Minibinder changes against a RovC-like DNA-binding domain

The binder covers a largely hydrophobic, helical surface of its target, the T6SS transcription factor RovC-like DNA binding domain-containing protein from Alphaproteobacteria. Every structure here is predicted, and every outcome is inferred from those structures rather than measured.

Target: MLVVEAQPIAPGHIDAFDIRCFASMATVLCCGGSEHVLFSDGLRHLQLMVTVGSVLDGPVRLRYLLSGLRHMEAKVLALQRLFGLCRLGRLPRGLFPPQRRARRWAMMLRAWDGEMAGASRRQVAAAIFGETAAHELWESGYRSRMQRLVREAEEMVNGGYLGLLGRATEGKGGF

Starting minibinder, 65 residues: MISLREATLDYIDENKGRLSSAKFFRIVANVLIAFFARGENSVDYLLDEDDLELFRRVAAETVAQ

The predicted pose of the binder on its target:
Amino acid sequence: MLVVEAQPIAPGHIDAFDIRCFASMATVLCCGGSEHVLFSDGLRHLQLMVTVGSVLDGPVRLRYLLSGLRHMEAKVLALQRLFGLCRLGRLPRGLFPPQRRARRWAMMLRAWDGEMAGASRRQVAAAIFGETAAHELWESGYRSRMQRLVREAEEMVNGGYLGLLGRATEGKGGF
Amino acid sequence: MISLREATLDYIDENKGRLSSAKFFRIVANVLIAFFARGENSVDYLLDEDDLELFRRVAAETVAQ
Repeated sequence: MLVVEAQPIAPGHIDAFDIRCFASMATVLCCGGSEHVLFSDGLRHLQLMVTVGSVLDGPVRLRYLLSGLRHMEAKVLALQRLFGLCRLGRLPRGLFPPQRRARRWAMMLRAWDGEMAGASRRQVAAAIFGETAAHELWESGYRSRMQRLVREAEEMVNGGYLGLLGRATEGKGGF
Repeated sequence: MISLREATLDYIDENKGRLSSAKFFRIVANVLIAFFARGENSVDYLLDEDDLELFRRVAAETVAQ
């Protein structure tokens, strides 16, 4: 979370930040003498805490409060995201990590490719999760994890991929 | 402008009978991975011209595998 102070500034000034330009994605909550601003497109989020002044009364110049080394990487990232928002008019895609679901689908594809190539599930587990998973931890959960991953990949191949688009599979069977 | 969902469903419909169901899973997964890696995590995301070019490139690369 990025802490800022808001100072009124003339419209059209190069430093002017006007939250009304982001009305479709900004939510402001006034609490405890501060304004808490959340920018969201439903998937990506950026939050400001305005400790002095107000973003609700017109264009402002933001003063960013950064100090010490604790959490500095996260604060630098938040500032980069805010700059991107101002420059692009949207939350910058490259500064947010990919969704866990996308990683799961990539693992399904790798598992399916291994099955079609005739690789053992242990060999595929080594490629996806590493040698420890395929050897030392195989009977401690990774065998079952691989079985589920392959089963899910088969379901996707059999029409389940339509469900990823918000559409039920044809022929139905459900699950 | 069309959504990622619409573009992907249109692609599947246009290529039905030419591509296997396994290939369609791979196309859908690779397209969603490409857009979700950029932080576009909704199939309702509307595609501009650069996005349509990315979609076509990912689909073509997947078919060529």

The binder's second helix lays Phe25, Val28, Ala29, Leu32 and Ile33 across a patch that includes target Trp105, Leu109, Tyr161 and Leu164. Its first helix covers target Tyr161 and Leu165, and a loop follows the second helix. Each round changes the parent, meaning the best design so far.

1. F25P with N41F is predicted to be strongly deleterious. In the parent, binder Phe25 sits against target Met108, Leu109, Met156, Val157 and Tyr161, while binder Asn41 touches target Gln99. The variant has no reliable placement. Proline removes the aromatic ring and may distort the second helix, but the two changes cannot be separated.

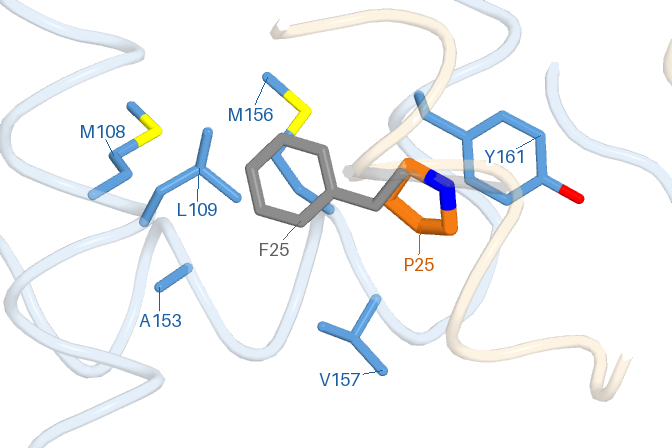
F25P is overlaid on the parent's pose near target Met108, Leu109 and Tyr161, with the old side chain gray, the new one orange and target residues blue. In every panel, a dashed line is a polar contact in that particular model; a bond that most other predictions lack is treated as absent in the text.

2. L32Y with N41L is predicted to diminish binding sharply. Binder Leu32 touches target Trp105 and Leu164, whereas tyrosine keeps only the tryptophan. Binder Leu41 leaves target Gln99 and just grazes Arg81, and binder Ile12 loses target Tyr161. The larger, more polar tyrosine may fit this hydrophobic spot poorly.

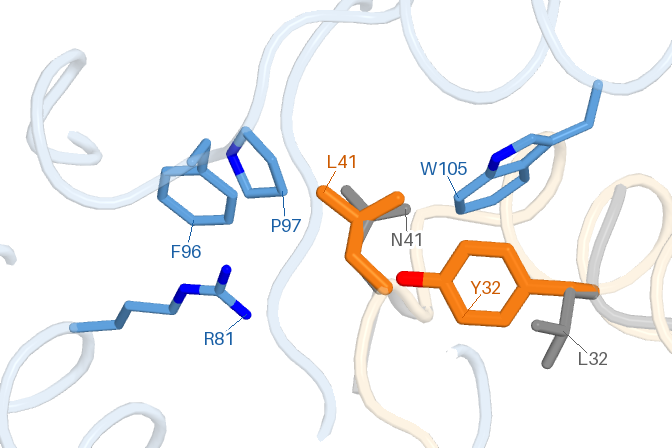
L32Y and N41L are shown with target Arg81, Phe96, Pro97 and Trp105.

3. F36H with E40M is predicted to be beneficial, and the variant becomes the parent. Binder Phe36 lies against target Ala102 and Trp105; in the shifted pose, histidine instead meets target Pro98 and Gln99 and hydrogen-bonds to the Pro97 backbone. Binder position 40 trades salt bridges with target Arg44 and Arg93 for packing against His45. A polar ring plausibly suits the exposed backbone of the target loop, though either change could supply the gain.

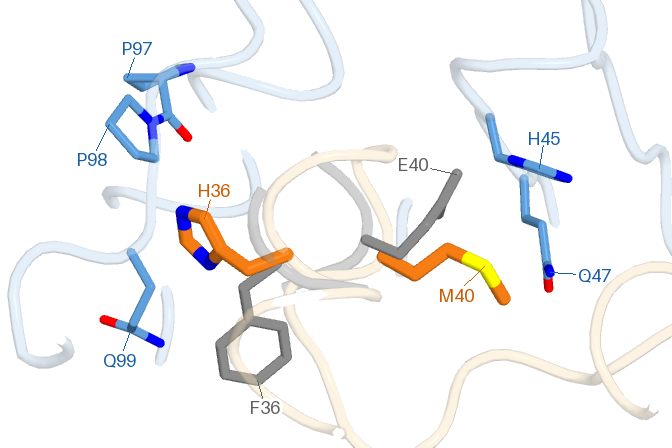
F36H and E40M are shown with target His45, Pro97, Pro98 and Gln99.

4. For T8A with F25A, the predicted effect is strongly negative. Binder position 8, in the first helix, touches target Leu165 either way. Binder Ala25 reaches target Met156, Val157 and Tyr161 but loses Trp105, Met108 and Leu109, suggesting that a methyl group cannot span the space between these target helices.

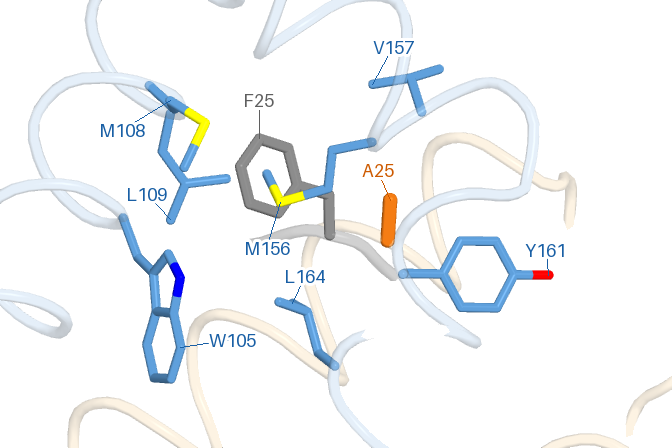
F25A is shown among target Trp105, Met108, Leu109 and Tyr161.

5. L32K with M40Q is inferior to the parent by the score. Binder Lys32 retains target Trp105 and Leu164 and adds a hydrogen bond to the latter's backbone. The pose moves, and binder Gln40 only brushes target His45 and Leu46. Either a charge in hydrophobic surroundings or the lost methionine packing could be the cost.

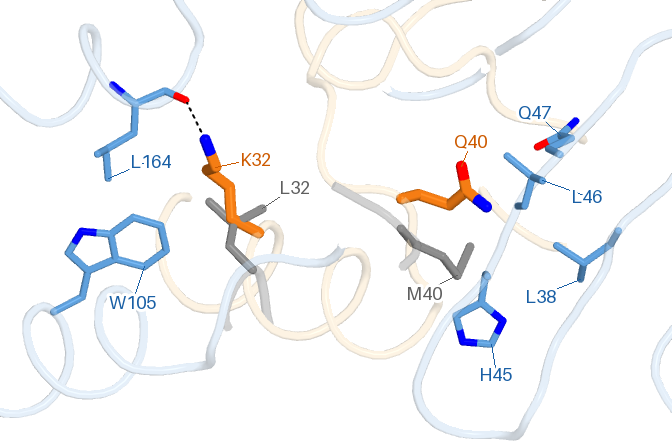
L32K and M40Q are shown with target His45, Leu46, Trp105 and Leu164.

6. M40Q alone is predicted to be harmful. Glutamine gives up target His45 and scarcely reaches Ala74, and as the binder shifts, its His36 loses target Pro97 and Pro98. Methionine appears to help seat this parent's loop. The previous round's loss therefore need not come from the lysine.

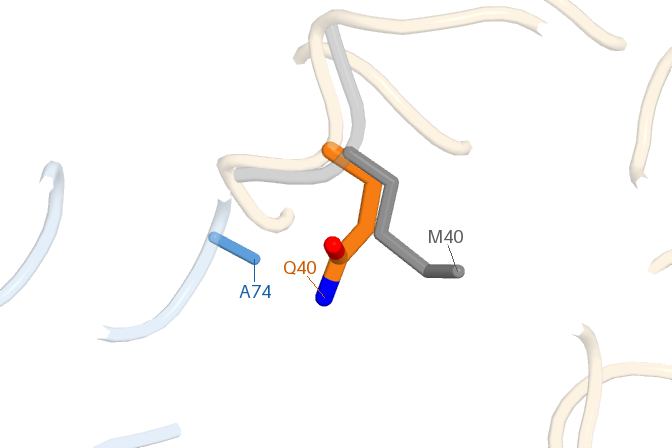
M40Q is shown beside target Ala74.

7. F25A with M40Q is predicted to diminish binding greatly. Binder Gln40 does keep target His45 here, but binder Ala25 again loses target Trp105, Met108 and Leu109. The drop exceeds that for M40Q alone, which points to the missing ring as an added cost.

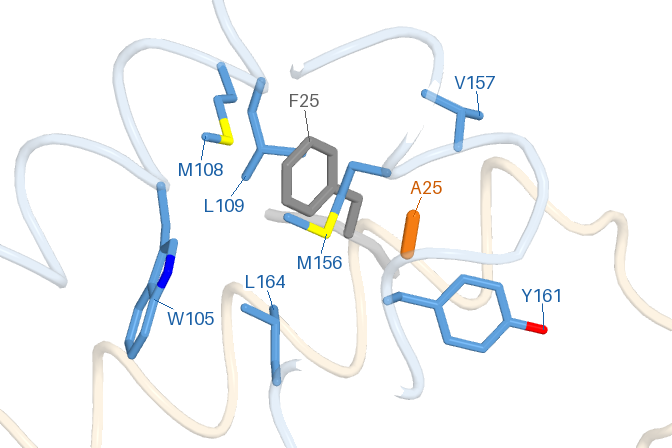
F25A is shown with target Trp105, Leu109, Met156 and Val157.

8. F25A with R38A is far inferior by the score. Alanine at binder position 25 sheds the same contacts as before. Binder Arg38, at the end of the second helix, touches target Leu43 and hydrogen-bonds to Gly42 and His45, while its replacement makes no lasting contact. Two separate attachments are disturbed, and their shares of the loss are unknown.

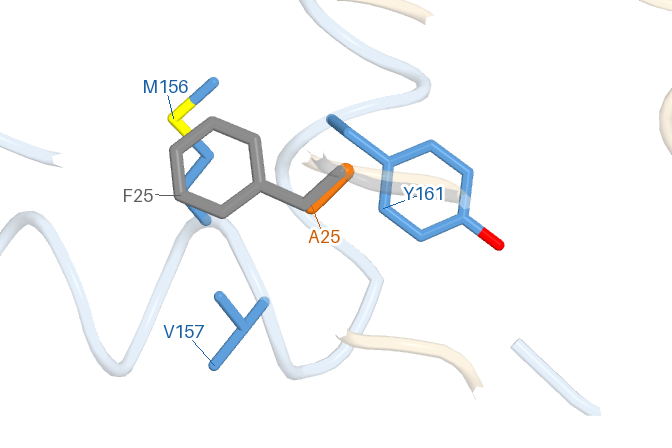
F25A is shown against target Met156, Val157 and Tyr161.

9. A22E with Y45P is predicted to be neutral, so the parent stays. Binder Glu22 keeps target Val157 and adds packing and a hydrogen bond with Trp112. In the binder loop, Pro45 loses the tyrosine's contacts with target Met1 and Gln47. A gain may offset a loss, or neither may matter much.

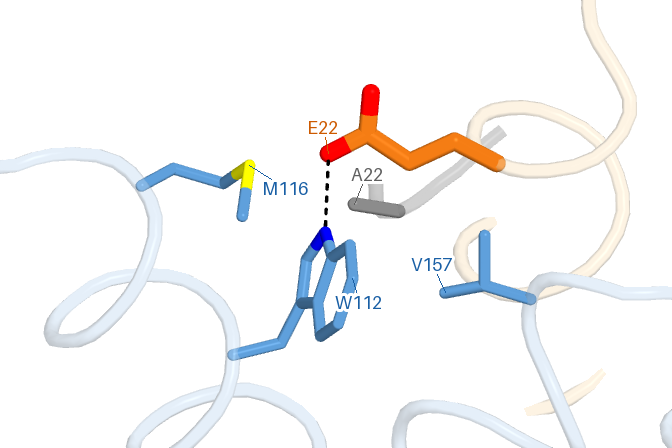
A22E is shown with target Trp112, Met116 and Val157.

10. V43W with L46Q is predicted to be very harmful. Binder Trp43 keeps the valine's contact with target Leu165 and adds packing and a hydrogen bond at Leu164. Binder Gln46 loses both the leucine's packing against target His36 and its backbone hydrogen bond to target Gln47. The pose shifts, perhaps because the bulky ring displaces the loop or because the leucine normally holds it down.

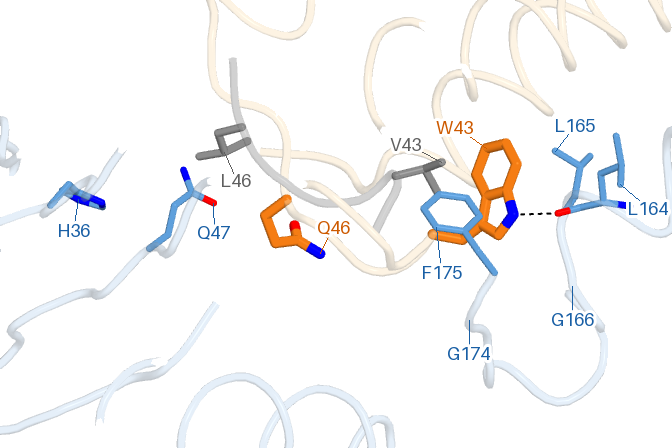
V43W and L46Q are shown with target His36, Gln47, Leu164 and Leu165.

11. S21I with H36L has a large negative predicted effect. Binder position 21 still touches target Val157. Binder Leu36 rests on target Pro97, but its side chain cannot make the histidine's hydrogen bond, and binder Arg38 loses its backbone pairing with target His45. Lost polar contacts may matter, although a cost from the larger residue at 21 is also possible.

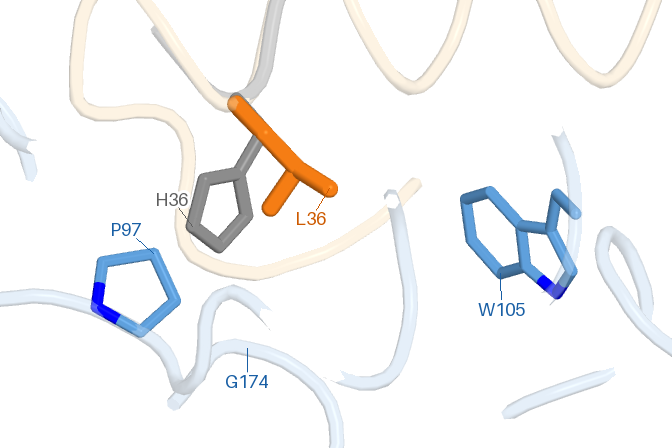
H36L is shown with target Pro97, Trp105 and Gly174.

12. T8M with V28W is predicted to be highly deleterious. Binder Met8 still meets target Leu165, while binder Trp28 keeps target Leu164 and Leu165 and gains a hydrogen bond to the Leu164 backbone. Binder Ser21 slips off target Val157. These contacts hardly explain the drop; crowding by two larger side chains is one possibility.

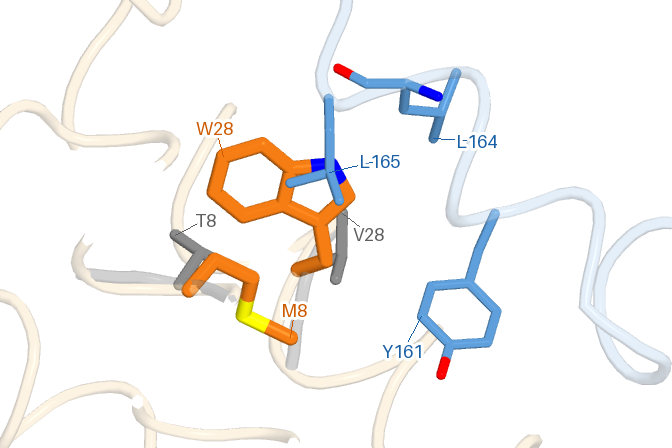
V28W and T8M are shown with target Tyr161, Leu164 and Leu165.

13. F25A by itself is predicted to diminish binding severely. Target Trp105, Met108 and Leu109 again lose their partner at binder position 25, the pose moves, and binder His36 loses its hydrogen bond to target Pro97. This isolates the phenylalanine as important, probably as a hydrophobic anchor, and its removal could account for rounds 4, 7 and 8.

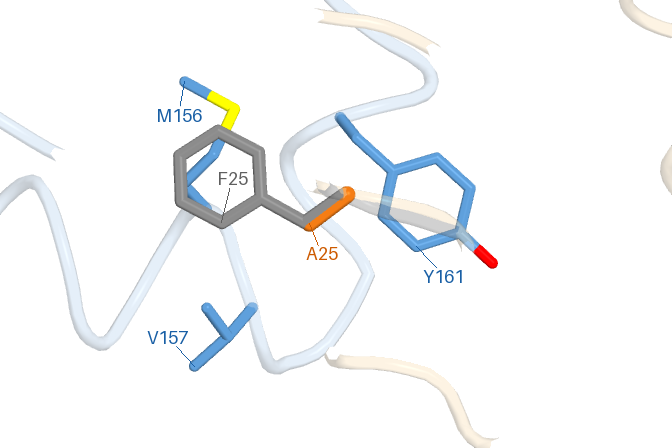
F25A is shown near target Met156, Val157 and Tyr161.

14. I33L is predicted to be deleterious. Leucine keeps target Ala102 and Trp105 but loses Gln99. In the shifted pose, binder His36 hydrogen-bonds to target Gln99 instead of Pro97. Since isoleucine and leucine are isomers, shape seems to matter at this point on the second helix.

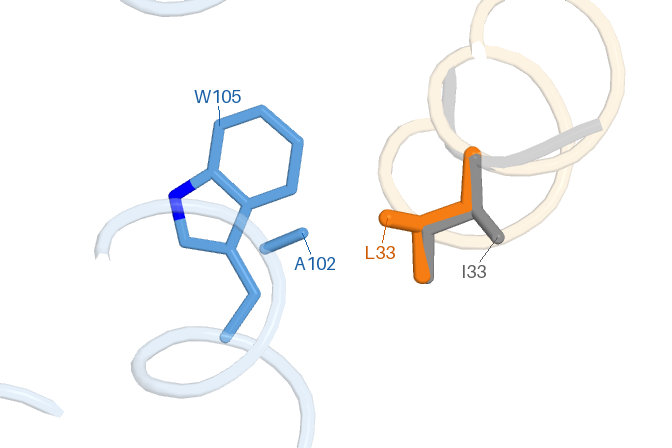
I33L is shown with target Ala102 and Trp105.

15. S42D is predicted to boost binding and is carried forward. Binder Ser42 has no persistent partner, whereas aspartate lies against target Met1 and hydrogen-bonds to its backbone. Binder Arg38, Asn41 and Tyr45 also gain contacts with target His45, Arg81 and Leu46, respectively. The new hydrogen bond may settle the whole loop.

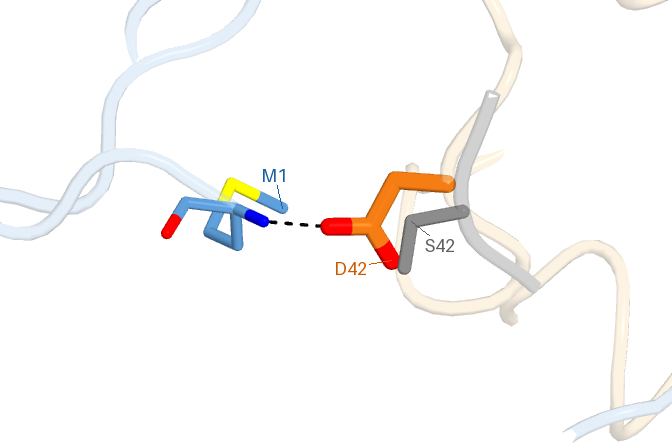
S42D is shown beside target Met1.

16. M40Q with N41D is superior by the score, and both changes enter the parent. Binder Gln40 keeps the packing against target His45, and binder Asp41 turns a hydrogen bond with target Arg81 into a salt bridge. Binder Tyr45 loses some contact. Charge pairing is a plausible explanation, given round 6, but N41D is not tested alone and glutamine may behave differently in this parent.

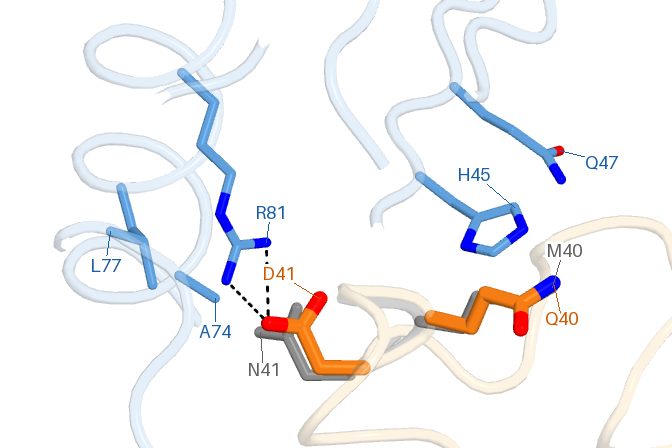
N41D and M40Q are shown with target His45, Gln47, Leu77 and Arg81.

17. The predicted effect of S21M is strongly negative. Binder Ser21, early in the second helix, sits against target Val157, while methionine reaches target Asn158 and Tyr161. Despite gains elsewhere, binder Phe25 and Ala29 both lose target Trp105. A small residue may let the helix seat properly, which also fits the isoleucine variant in round 11.

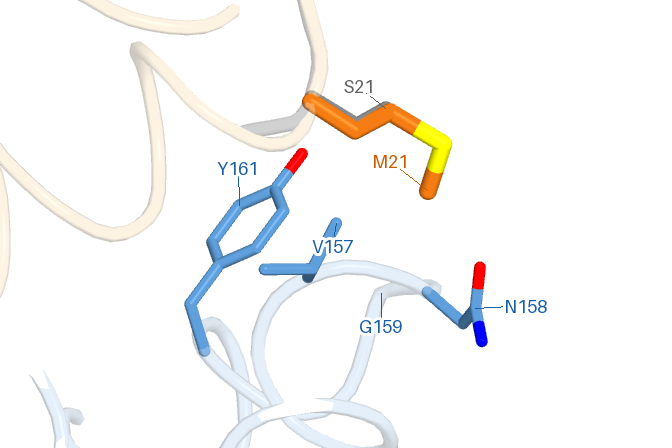
S21M is shown with target Val157, Asn158, Gly159 and Tyr161.

18. D41N with L46P is predicted to be severely harmful. Binder Asn41 loses the salt bridge to target Arg81, and binder Pro46 loses target His36 and Gln47. Proline restricts the backbone and lacks an amide hydrogen, so it may disrupt pairing with this target strand. Either loss could unseat the loop.

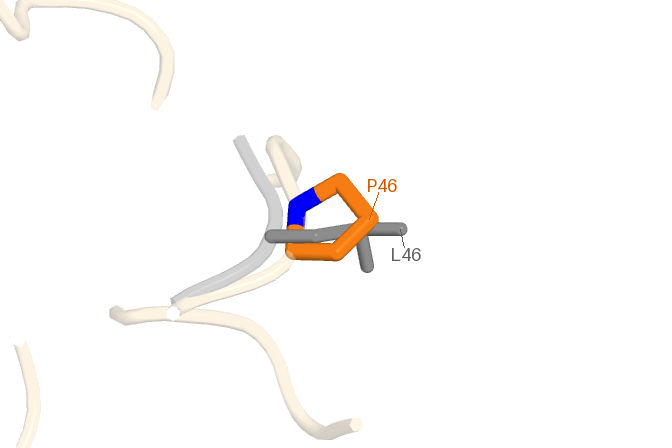
L46P is shown with no target residue close enough to be drawn.

19. G39L with Q40S is much inferior to the parent by the score. Binder Gly39 only skims target His45, Arg81 and Phe96, whereas leucine presses against His45. Binder Ser40 trades that histidine for a hydrogen bond to target Arg81. Binder Arg38 loses a hydrogen bond to target His45, and binder Tyr45 loses target Met1. The loop may need glycine's backbone freedom, though this pair does not isolate it.

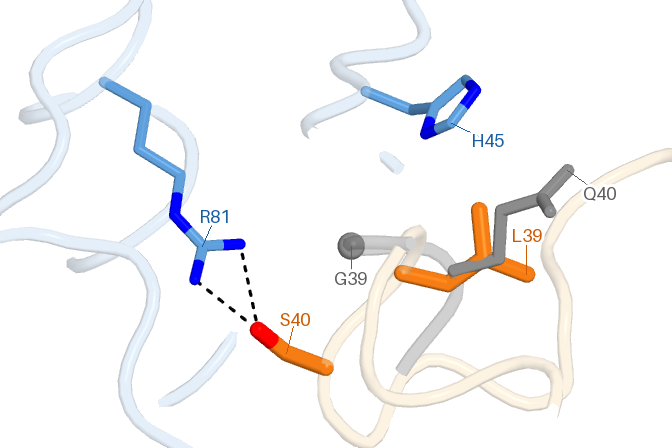
Q40S and G39L are shown with target His45 and Arg81.

The best design comes from round 16 and is far superior to the start by the score. It carries F36H, E40Q (by way of methionine), N41D and S42D.

Final minibinder: MISLREATLDYIDENKGRLSSAKFFRIVANVLIAFHARGQDDVDYLLDEDDLELFRRVAAETVAQ

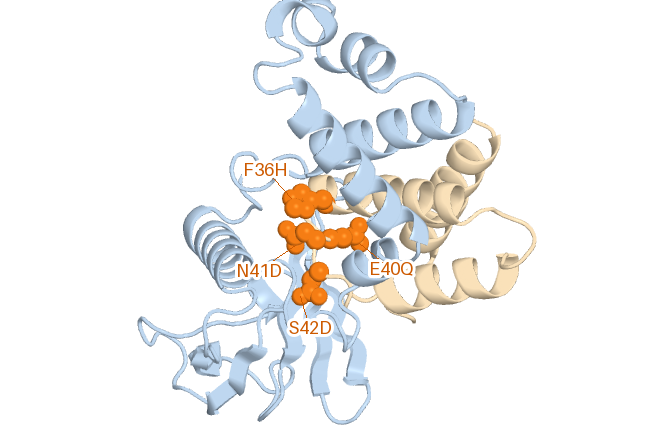
The final complex is shown with the target pale blue, the binder pale orange and side chains that differ from the start as orange spheres.

The predictions favor a binder that keeps its hydrophobic helical face. The clearest requirement is a large hydrophobic side chain such as Phe25, reaching target Trp105, Met108, Leu109, Met156 and Tyr161. Around it, the binder does better with isoleucine than leucine at 33 and with small serine than methionine at 21. Binder Val28 and Leu32 also seem worth keeping, although that evidence comes from paired changes.

The predicted gains lie at the end of the second helix and in the following loop. There the models favor polar groups with specific partners: binder His36 for the target Pro97 backbone, binder Asp41 for target Arg81, and binder Asp42 for the target Met1 backbone. Only the last is tested alone. Binder position 40 appears to accept methionine or glutamine provided it stays against target His45, while binder Arg38 and Leu46 hold the same region of the target.

The predictions argue against shrinking binder position 25 or enlarging 21 and, less directly, against bulk at 28, 39 or 43 and proline at 25 or 46. An added hydrogen bond is not enough, since several variants gain one and still have weaker predicted binding.